The binder covers a surface on the halobacterial output domain-containing protein, from Halobacteria, where a strand edge lies beside a helical patch. The edge offers backbone hydrogen bonds, while the patch mixes hydrophobic side chains with polar and acidic ones.

Target sequence: MTFNRETGTYWAEFDGCALQPAVAVVYAVAEASQTDPLSLPPLQSVLDAEALNALVETNKNSQSQTDITVSFEYADHHVVLKEHGRIVITPPSAENR

Starting design, a 91-residue minibinder: SNEELVMKVVVEINKNGKNHTIKAKAYRKRDKKGKTWYEAIIDVDGDVKKIVWKPSKKERKKLKKKGKTPNSAFFKKILYKIIPYAKLLLN

Here is the predicted structure of the unmutated complex.
């Protein structure tokens, strides 16, 4: 995971064959916030992991030159799921809330 | 406030240089007696749809037993409404 100072965002990548998108989101937000994943809001209290994974997986049957991104809020972070297992996380800011 | 934004999901699809957007916003509504329900607006490339969900006490109890909340259940309902549109736009 790397931090982009120009945008104030954290950038991560996960292997979609090894890790479900919903789980990758939890790990990425935990790393960005420098917290234990167990201290974050429980995923099932705010999200539905199967539904999120299903939405992200719609791209598996798409033709070439097709890009999909899914963005949402989790644990006070803005999360963007991009193609090829990329995640962009914007941490909370008083001016951005 | 008698409403709270509980979910915002944006799906952006770029296919062969054309951009499509699906936006969903969900709110928890509350009346003066404290009763709550859920409403969402789903916008598919400007075509707007509204969803209303009023879970019963029985439904809320079942969710709690499964370690889930009305928020996460409504998230599921909304995403499964979005998925068919995303599949159509991707193909």
């Amino acid at each position: 995971m790397t931090f982009n100072r120009e945008t104030g965002t954290y950038w991560a990548e996960f292997d979609g064959c090894a890790l479900q998108p919903a789980v990758a989101v939890v790990y990425a937000v935990a790393e960005a916030s420098q917290t234990d994943p167990l201290s974050l809001p429980p995923l099932q209290s705010v999200l539905d992991a199967e539904a999120l994974n299903a939405l992200v997986e719609t791209n598996k049957n798409s033709q070439s030159q097709t890009d999909i991104t899914v963005s949402f809020e989790y644990a006070d972070h803005h999360v963007v799921l991009k193609e090829h297992g990329r995640i962009v996380i914007t941490p909370p800011s008083a001016e951005n809330r | 406030s008698n409403e709270e934004l509980v979910m915002k999901v944006v799906v952006e699809i770029n296919k062969n240089g054309k951009n499509h957007t699906i936006k969903a916003k969900a709110y928890r509504k509350r009346d003066k007696k404290g009763k709550t329900w859920y409403e969402a607006i789903i916008d598919v490339d400007g075509d707007v749809k509204k969803i209303v969900w009023k879970p019963s006490k029985k439904e809320r109890k079942k969710l709690k037993k499964k370690g889930k909340t009305p928020n996460s259940a409504f998230f599921k309902k909304i995403l499964y409404k979005i998925i068919p549109y995303a599949k159509l736009l991707l193909n």

The binder's first strand and the loop after it pair with target residues Q65 to S71, and its second helix lies across target residues Q44 to N59. All structures and effects on binding described here are computed rather than measured. Mutations are always in the binder, and each mutant is made from, and compared with, the best design so far.

## Mutant 1

In V10->I + E12->K + N71->Q + F75->L, the original strand residues pair with target S71 and T69, binder N71 grazes target S45, and the phenylalanine rests on target L47 and D48. The mutant shows better predicted binding and is carried forward. Strand pairing persists, the new leucine meets target V46, and binder M7 reaches target L47, although hydrogen bonds to target Q44 and S45 disappear. Trading glutamate for lysine may suit this acidic target, but no mutation is isolated.

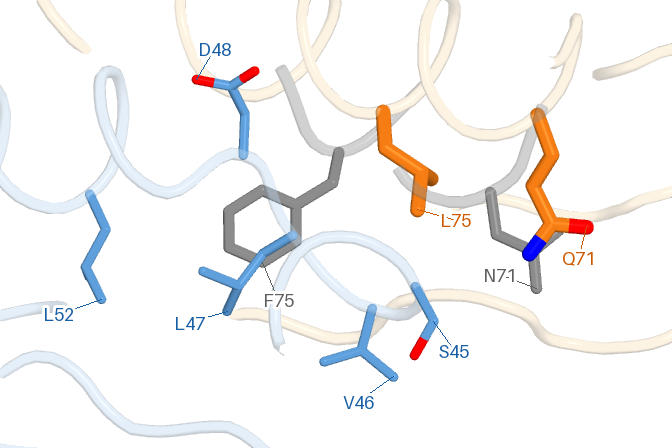
Binder mutations F75->L + N71->Q, with old side chains gray and new ones orange, beside target S45, V46, L47 and D48 in blue. Only one of the repeated predictions is pictured each time, with dashes for its possible hydrogen bonds; the text counts only contacts that most of the models share.

## Mutant 2

I10->T + K15->R + L79->I alters residues that respectively pair with target S71, brush Q65 and T66, and touch A51. The effect is to reduce predicted binding. Binder I79 adds target L47 and L55, so the contacts alone do not explain the loss.

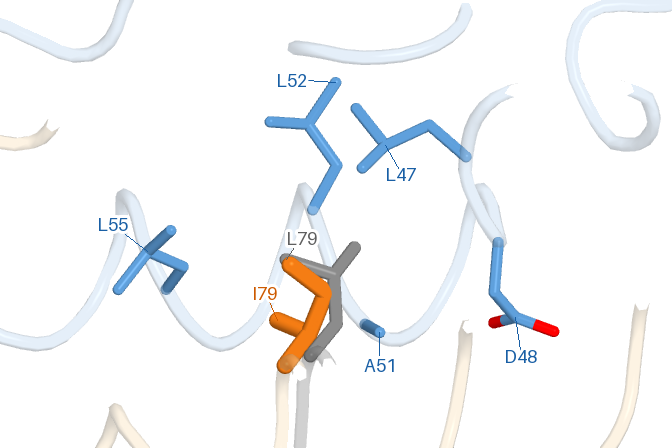
Binder L79->I among target L47, A51, L52 and L55.

## Mutant 3

V6->I + K12->R + N14->E changes a residue near target S45 and V46 and the backbone partners of target T69 and D67. With these in place, the modelled binder appears to match the best design so far, which is retained. Pairing survives, although binder E14 brings like charge near target D67. Backbone bonds probably leave some freedom in side-chain choice.

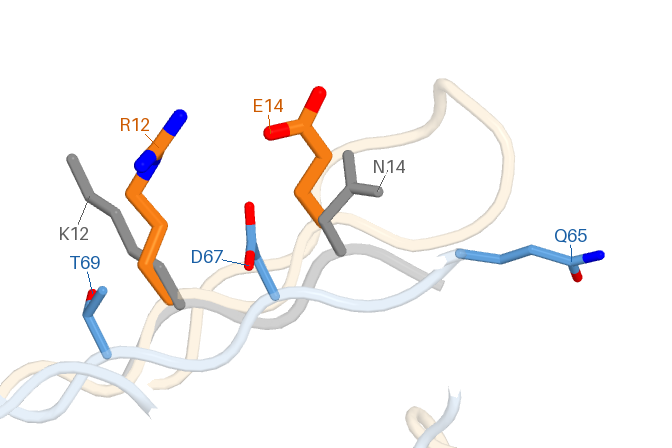
Binder N14->E + K12->R opposite target Q65, D67 and T69.

## Mutant 4

K12->S + Y80->V + I83->A replaces the partner of target T69 and helix residues covering target A51, A54 and L55. The computed verdict on binding is much worse. The pose shifts: binder S12 now pairs with target D67, and binder K8 with target S71. Both shortened helix side chains keep only faint contact, suggesting that their lost bulk helps hold the original alignment.

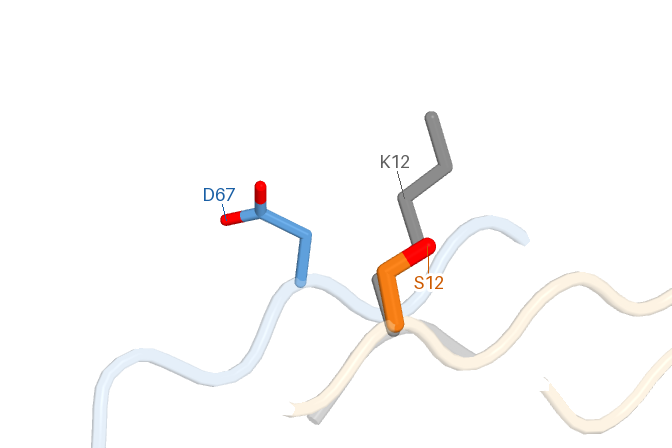
Binder K12->S near target D67, with the old binder laid onto the new pose.

## Mutant 5

Before V6->T + N14->Y + L79->F, the valine skims target S45 and V46, the asparagine pairs with target D67, and the leucine touches target A51. The prediction reads as a probable loss of affinity. Binder F79 reaches target L47 and L52, but binder I83 leaves target A54 and L55 for A51. The rigid ring may disturb neighbouring packing.

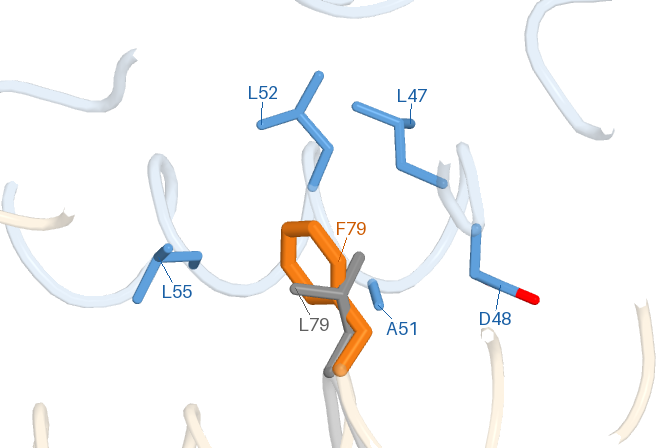
Binder L79->F beside target L47, A51, L52 and L55.

## Mutant 6

N16->V + Q71->V + L75->D + K76->G changes the backbone partner of target Q65 and residues that graze target S45 and lie against V46 and D48. This mutant shows poorer predicted binding. Binder V16 touches target Q65 without the backbone bond, and the mutated helix positions lose most or all contact. Aspartate is probably a poor neighbour for target V46, and glycine may loosen the helix.

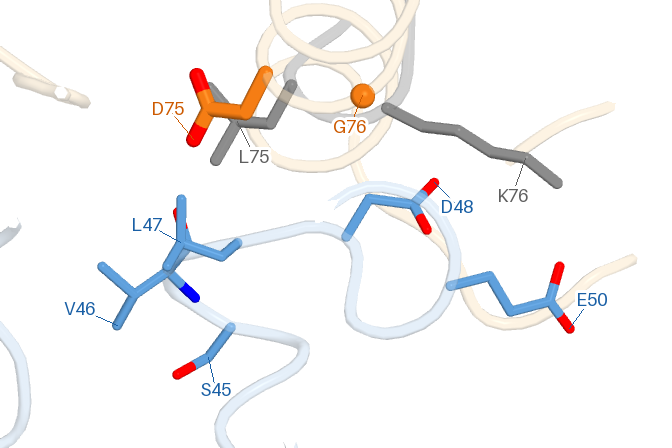
Binder L75->D + K76->G near target V46, L47, D48 and E50.

## Mutant 7

I10->L + N14->E + L75->G affects the partners of target S71 and D67 and the leucine on target V46. Together they reduce modelled binding. Binder G75 has no lasting contact, binder V11 loses target V70, and the glutamate sits near target D67. Since mutant 3 tolerates that glutamate, the missing leucine side chain is a likelier cause.

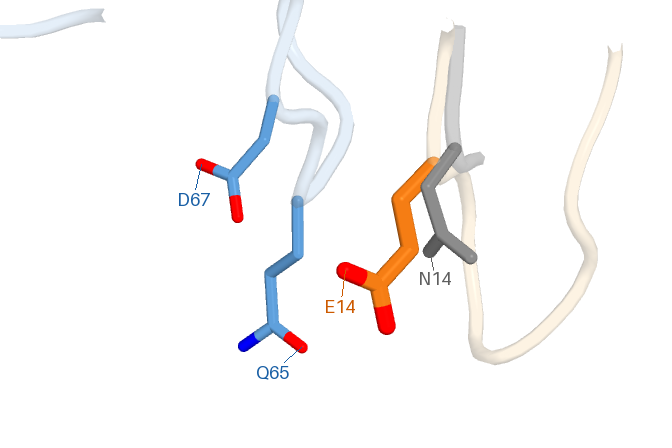
Binder N14->E beside target Q65 and D67.

## Mutant 8

In V9->Q + N16->V + S72->I + Y80->Q, the old valine lightly touches target L47 and V70 to F72. The asparagine pairs with target Q65, the serine has no stable contact, and the tyrosine covers target A51. So altered, the binder is predicted to fall far short of the best design so far. No reliable complex emerges, leaving no contacts to interpret, though polar glutamine may suit these hydrophobic surroundings poorly.

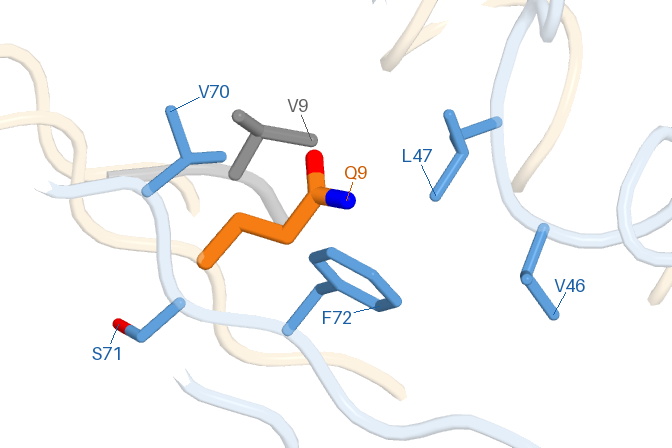
Binder V9->Q with target L47, V70, S71 and F72.

## Mutant 9

I10->V + K12->S + Y80->Q + K87->E changes the partners of target S71 and T69 and residues resting on target A51 and T58. The predicted verdict is weaker binding. Pairing holds and binder E87 still meets target T58, but binder Q80 scarcely reaches target A51. Lost aromatic packing and a less positive charge could both contribute.

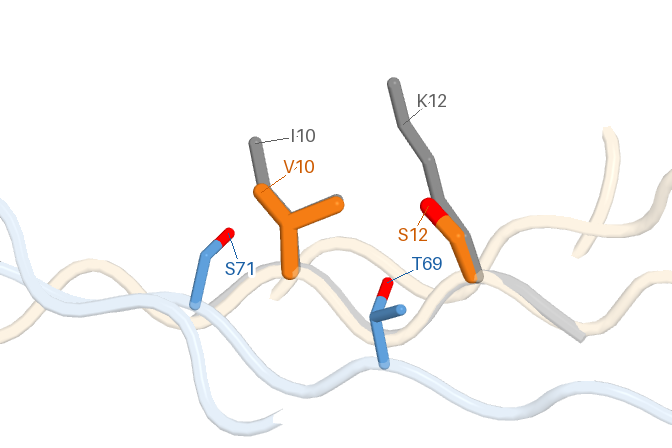
Binder I10->V + K12->S opposite target T69 and S71.

## Mutant 10

M7->A + V9->I + K12->R + L90->A replaces, in order, a contact with target L47, a light touch around target V70, the partner of target T69 and a contact with target T58. The calculation points to a large loss of affinity. Both alanines only graze the target, and binder V11 loses target I68. These positions probably need larger side chains to reach the surface.

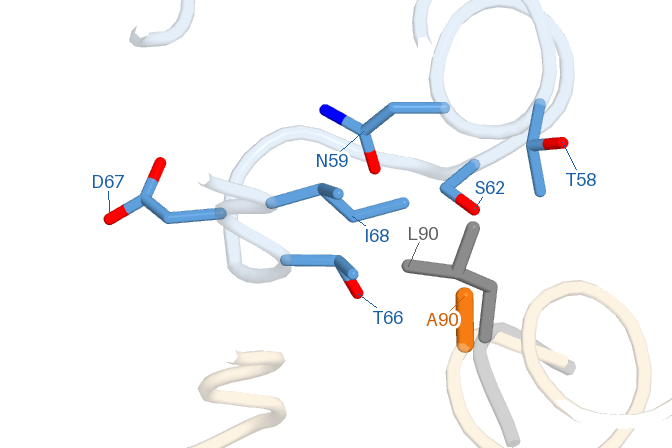
Binder L90->A near target T58, S62, T66 and I68.

## Mutant 11

K15->Q + K76->F + I83->Y replaces a lysine near target Q65 and T66, another against target D48, and the isoleucine on target A54 and L55. The mutant shows far poorer predicted binding. It cannot be placed on the target with confidence; one possibility is that the aromatic rings crowd the helix interface.

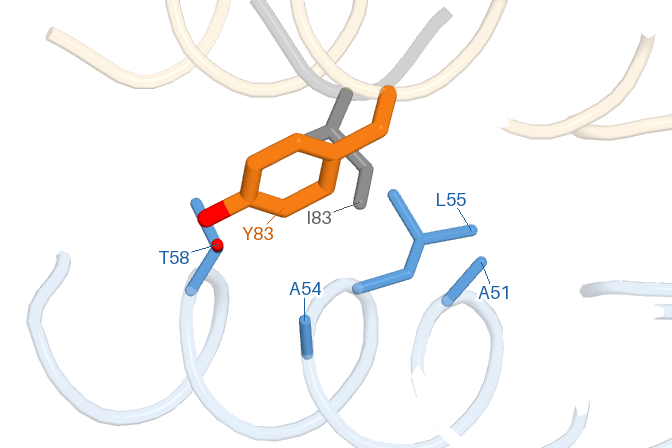
Binder I83->Y with target A51, A54, L55 and T58.

## Mutant 12

N14->I + L75->R + L79->I + I83->V changes the partner of target D67 and helix residues on target V46, A51, A54 and L55. The combination lowers predicted binding. Binder R75 hydrogen-bonds to the backbone of target Q44 and S45, and binder I79 gains target L55, while binder V83 loses target A54. The contacts give no clear explanation, although the added beta-branching at binder position 79 may strain the helix.

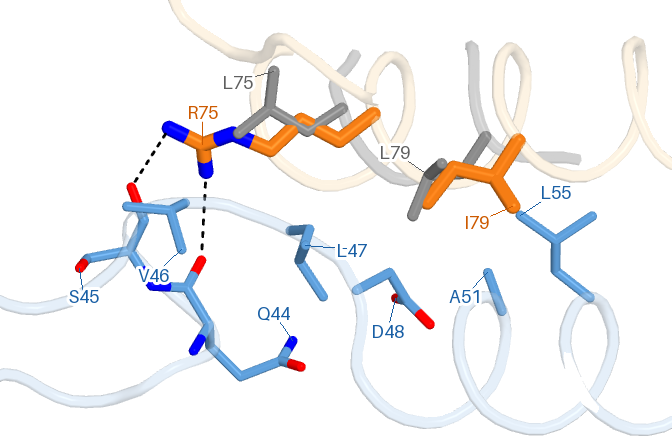
Binder L79->I + L75->R beside target Q44, S45, V46, A51 and L55.

## Mutant 13

M7->P + L79->V + I83->L replaces residues lying on target L47, A51, A54 and L55. With these mutations, the modelled binder appears to do much worse than the best design so far. Its position on the target is uncertain. Proline lacks a backbone amide hydrogen and may disrupt the strand, though the helix mutations could also matter.

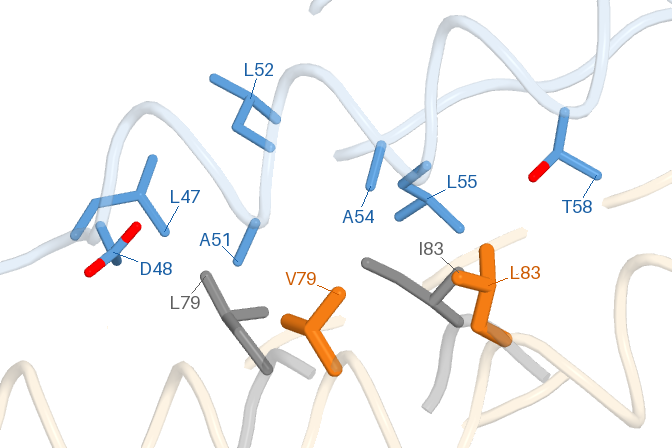
Binder I83->L + L79->V with target L47, A51, A54 and L55.

## Mutant 14

M7->D + I10->G + K12->H alters the methionine on target L47 and the partners of target S71 and T69. The verdict is a steep fall in computed binding. Pairing remains and binder K76 gains a salt bridge to target D48, but binder D7 loses target L47 and binder V11 loses target V70. Lost hydrophobic cover and a more flexible strand are plausible causes.

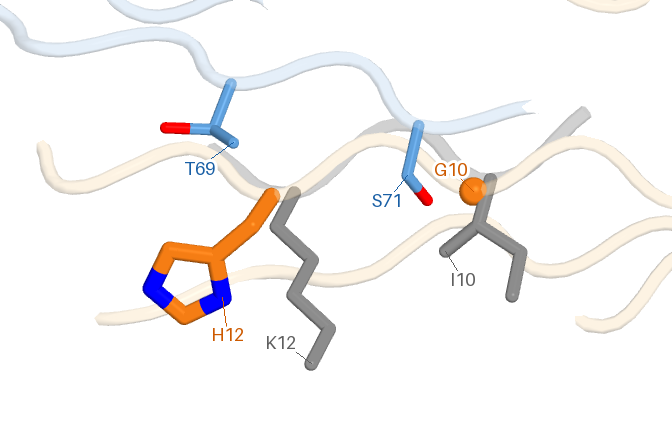
Binder I10->G + K12->H opposite target T69 and S71.

## Mutant 15

K12->Y + K15->R + L75->M + K76->I changes residues that pair with target T69, brush Q65 and T66, and touch V46 and D48. A large loss is the likely reading of the predicted affinity. Binder Y12 pairs with target D67 instead, and binder V11, I13 and N16 lose their respective links to target V70, I68 and Q65. The strand seems to slip out of register, outweighing added helix contacts.

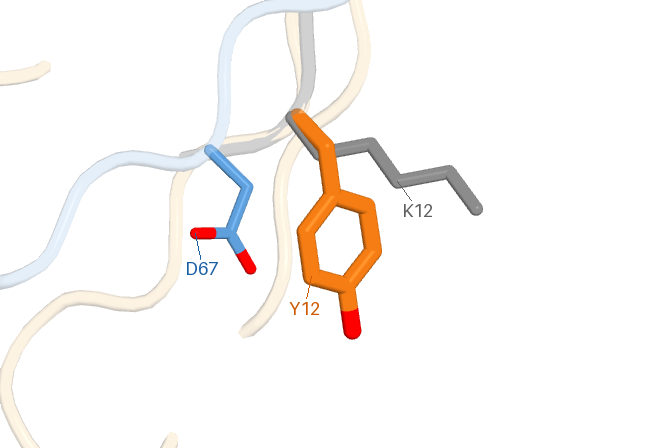
Binder K12->Y near target D67, with the old binder superimposed on the new pose.

## Mutant 16

In K8->R + I10->L + L79->E + L90->K, the old lysine skims target S71 to E73, the isoleucine pairs with target S71, and the leucines touch target A51 and T58. The mutant shows much poorer predicted binding. Binder R8 forms a salt bridge with target E73, and binder K90 bonds to the backbone of target T58. However, binder E79 sits near acidic target D48, and binder M7 and V11 lose target L47 and L55. Placing charge in the hydrophobic patch probably costs more than the new bonds return.

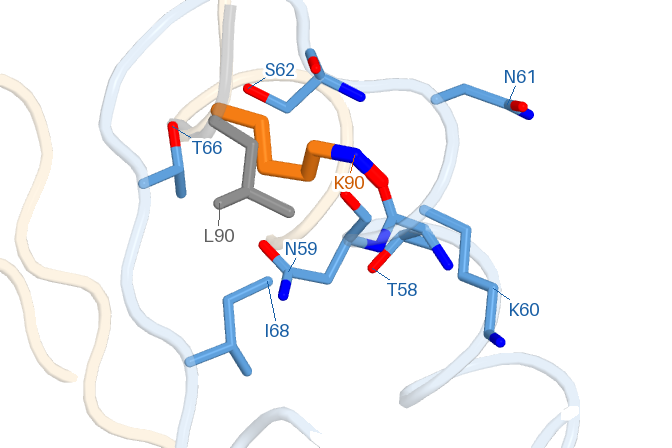
Binder L90->K among target T58, N59, S62 and T66.

## Mutant 17

K12->E + N14->Q + K15->I + A86->S changes the partners of target T69 and D67 and residues lightly touching target Q65, T66, L55 and T58. The effect is a sharp reduction in modelled binding. Contacts change little, apart from binder V11 losing target I68. Losing lysines and adding glutamate may weaken attraction to the acidic target.

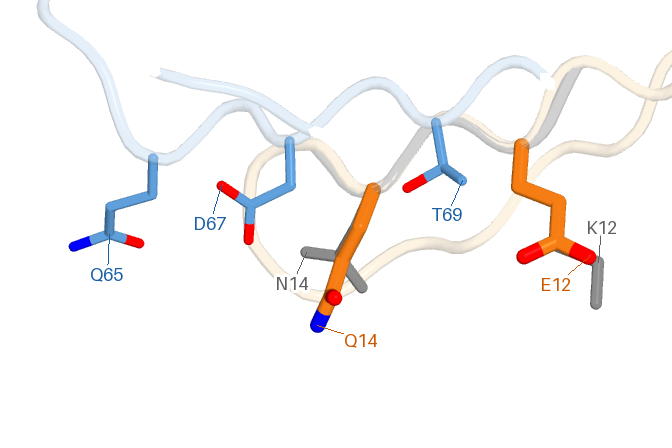
Binder K12->E + N14->Q opposite target Q65, D67 and T69.

## Mutant 18

K8->R + L79->M + L90->I replaces the lysine near target S71 to E73 and the leucines on target A51 and T58. With these in place, the binder is predicted to outbind the best design so far, and the mutations are kept. Binder R8 forms a salt bridge with target E73, binder M79 spreads over target L47, D48, A51 and L52, and binder I90 adds target T66. Flexible, uncharged methionine may fit where branched, aromatic or acidic replacements do not, although the credit cannot be divided among the mutations.

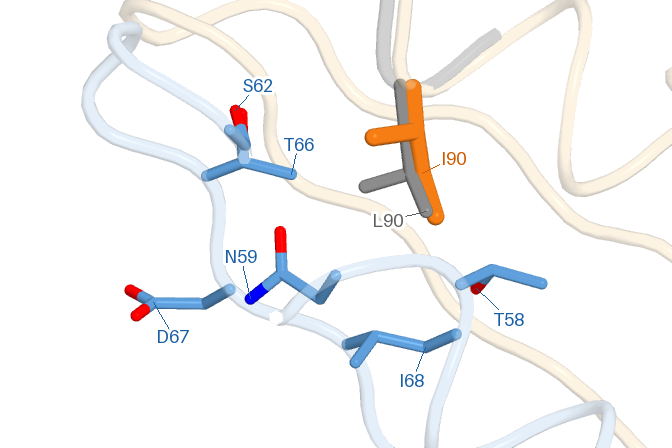
Binder L90->I beside target T58, T66 and I68.

## What the target wants from a binder

The best design overall is mutant 18, which also carries the mutations of mutant 1 and is predicted to bind far better than the starting design.

Final sequence: SNEELVMRVIVKINKNGKNHTIKAKAYRKRDKKGKTWYEAIIDVDGDVKKIVWKPSKKERKKLKKKGKTPQSAFLKKIMYKIIPYAKLLIN

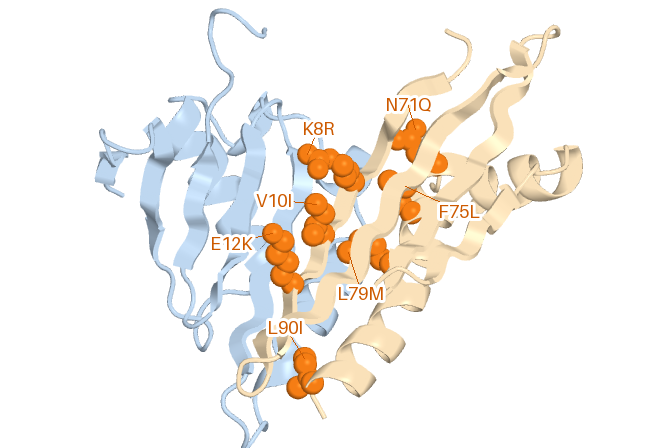
The final complex, with the target pale blue, the binder pale orange, and side chains that differ from the start as orange spheres.

The predictions favor a strand held in register, with binder positions 10, 12, 14 and 16 pairing through their backbones with target S71, T69, D67 and Q65. Between them, hydrophobic V11 and I13 of the binder together cover target L55, I68 and V70. Binder M7 supplies a long nonpolar side chain for target V46 and L47.

On the binder's helix, they favor L75 against target V46 and L47, flexible M79 and aromatic Y80 around target A51, I82 and I83 on target L55, and I90 on target T58 and T66. Positive charge appears useful around this core, where binder R8 and K76 meet target E73 and E50.

Because the mutations come in groups, the warnings are inferences. The predictions disfavor acidic residues at binder positions 7, 75 and 79, glycine or proline in the contacting strand and helix, smaller side chains at 80, 83 and 90, and aromatic rings at 79 and 83. New hydrogen bonds and salt bridges do not appear to make up for disturbed hydrophobic packing.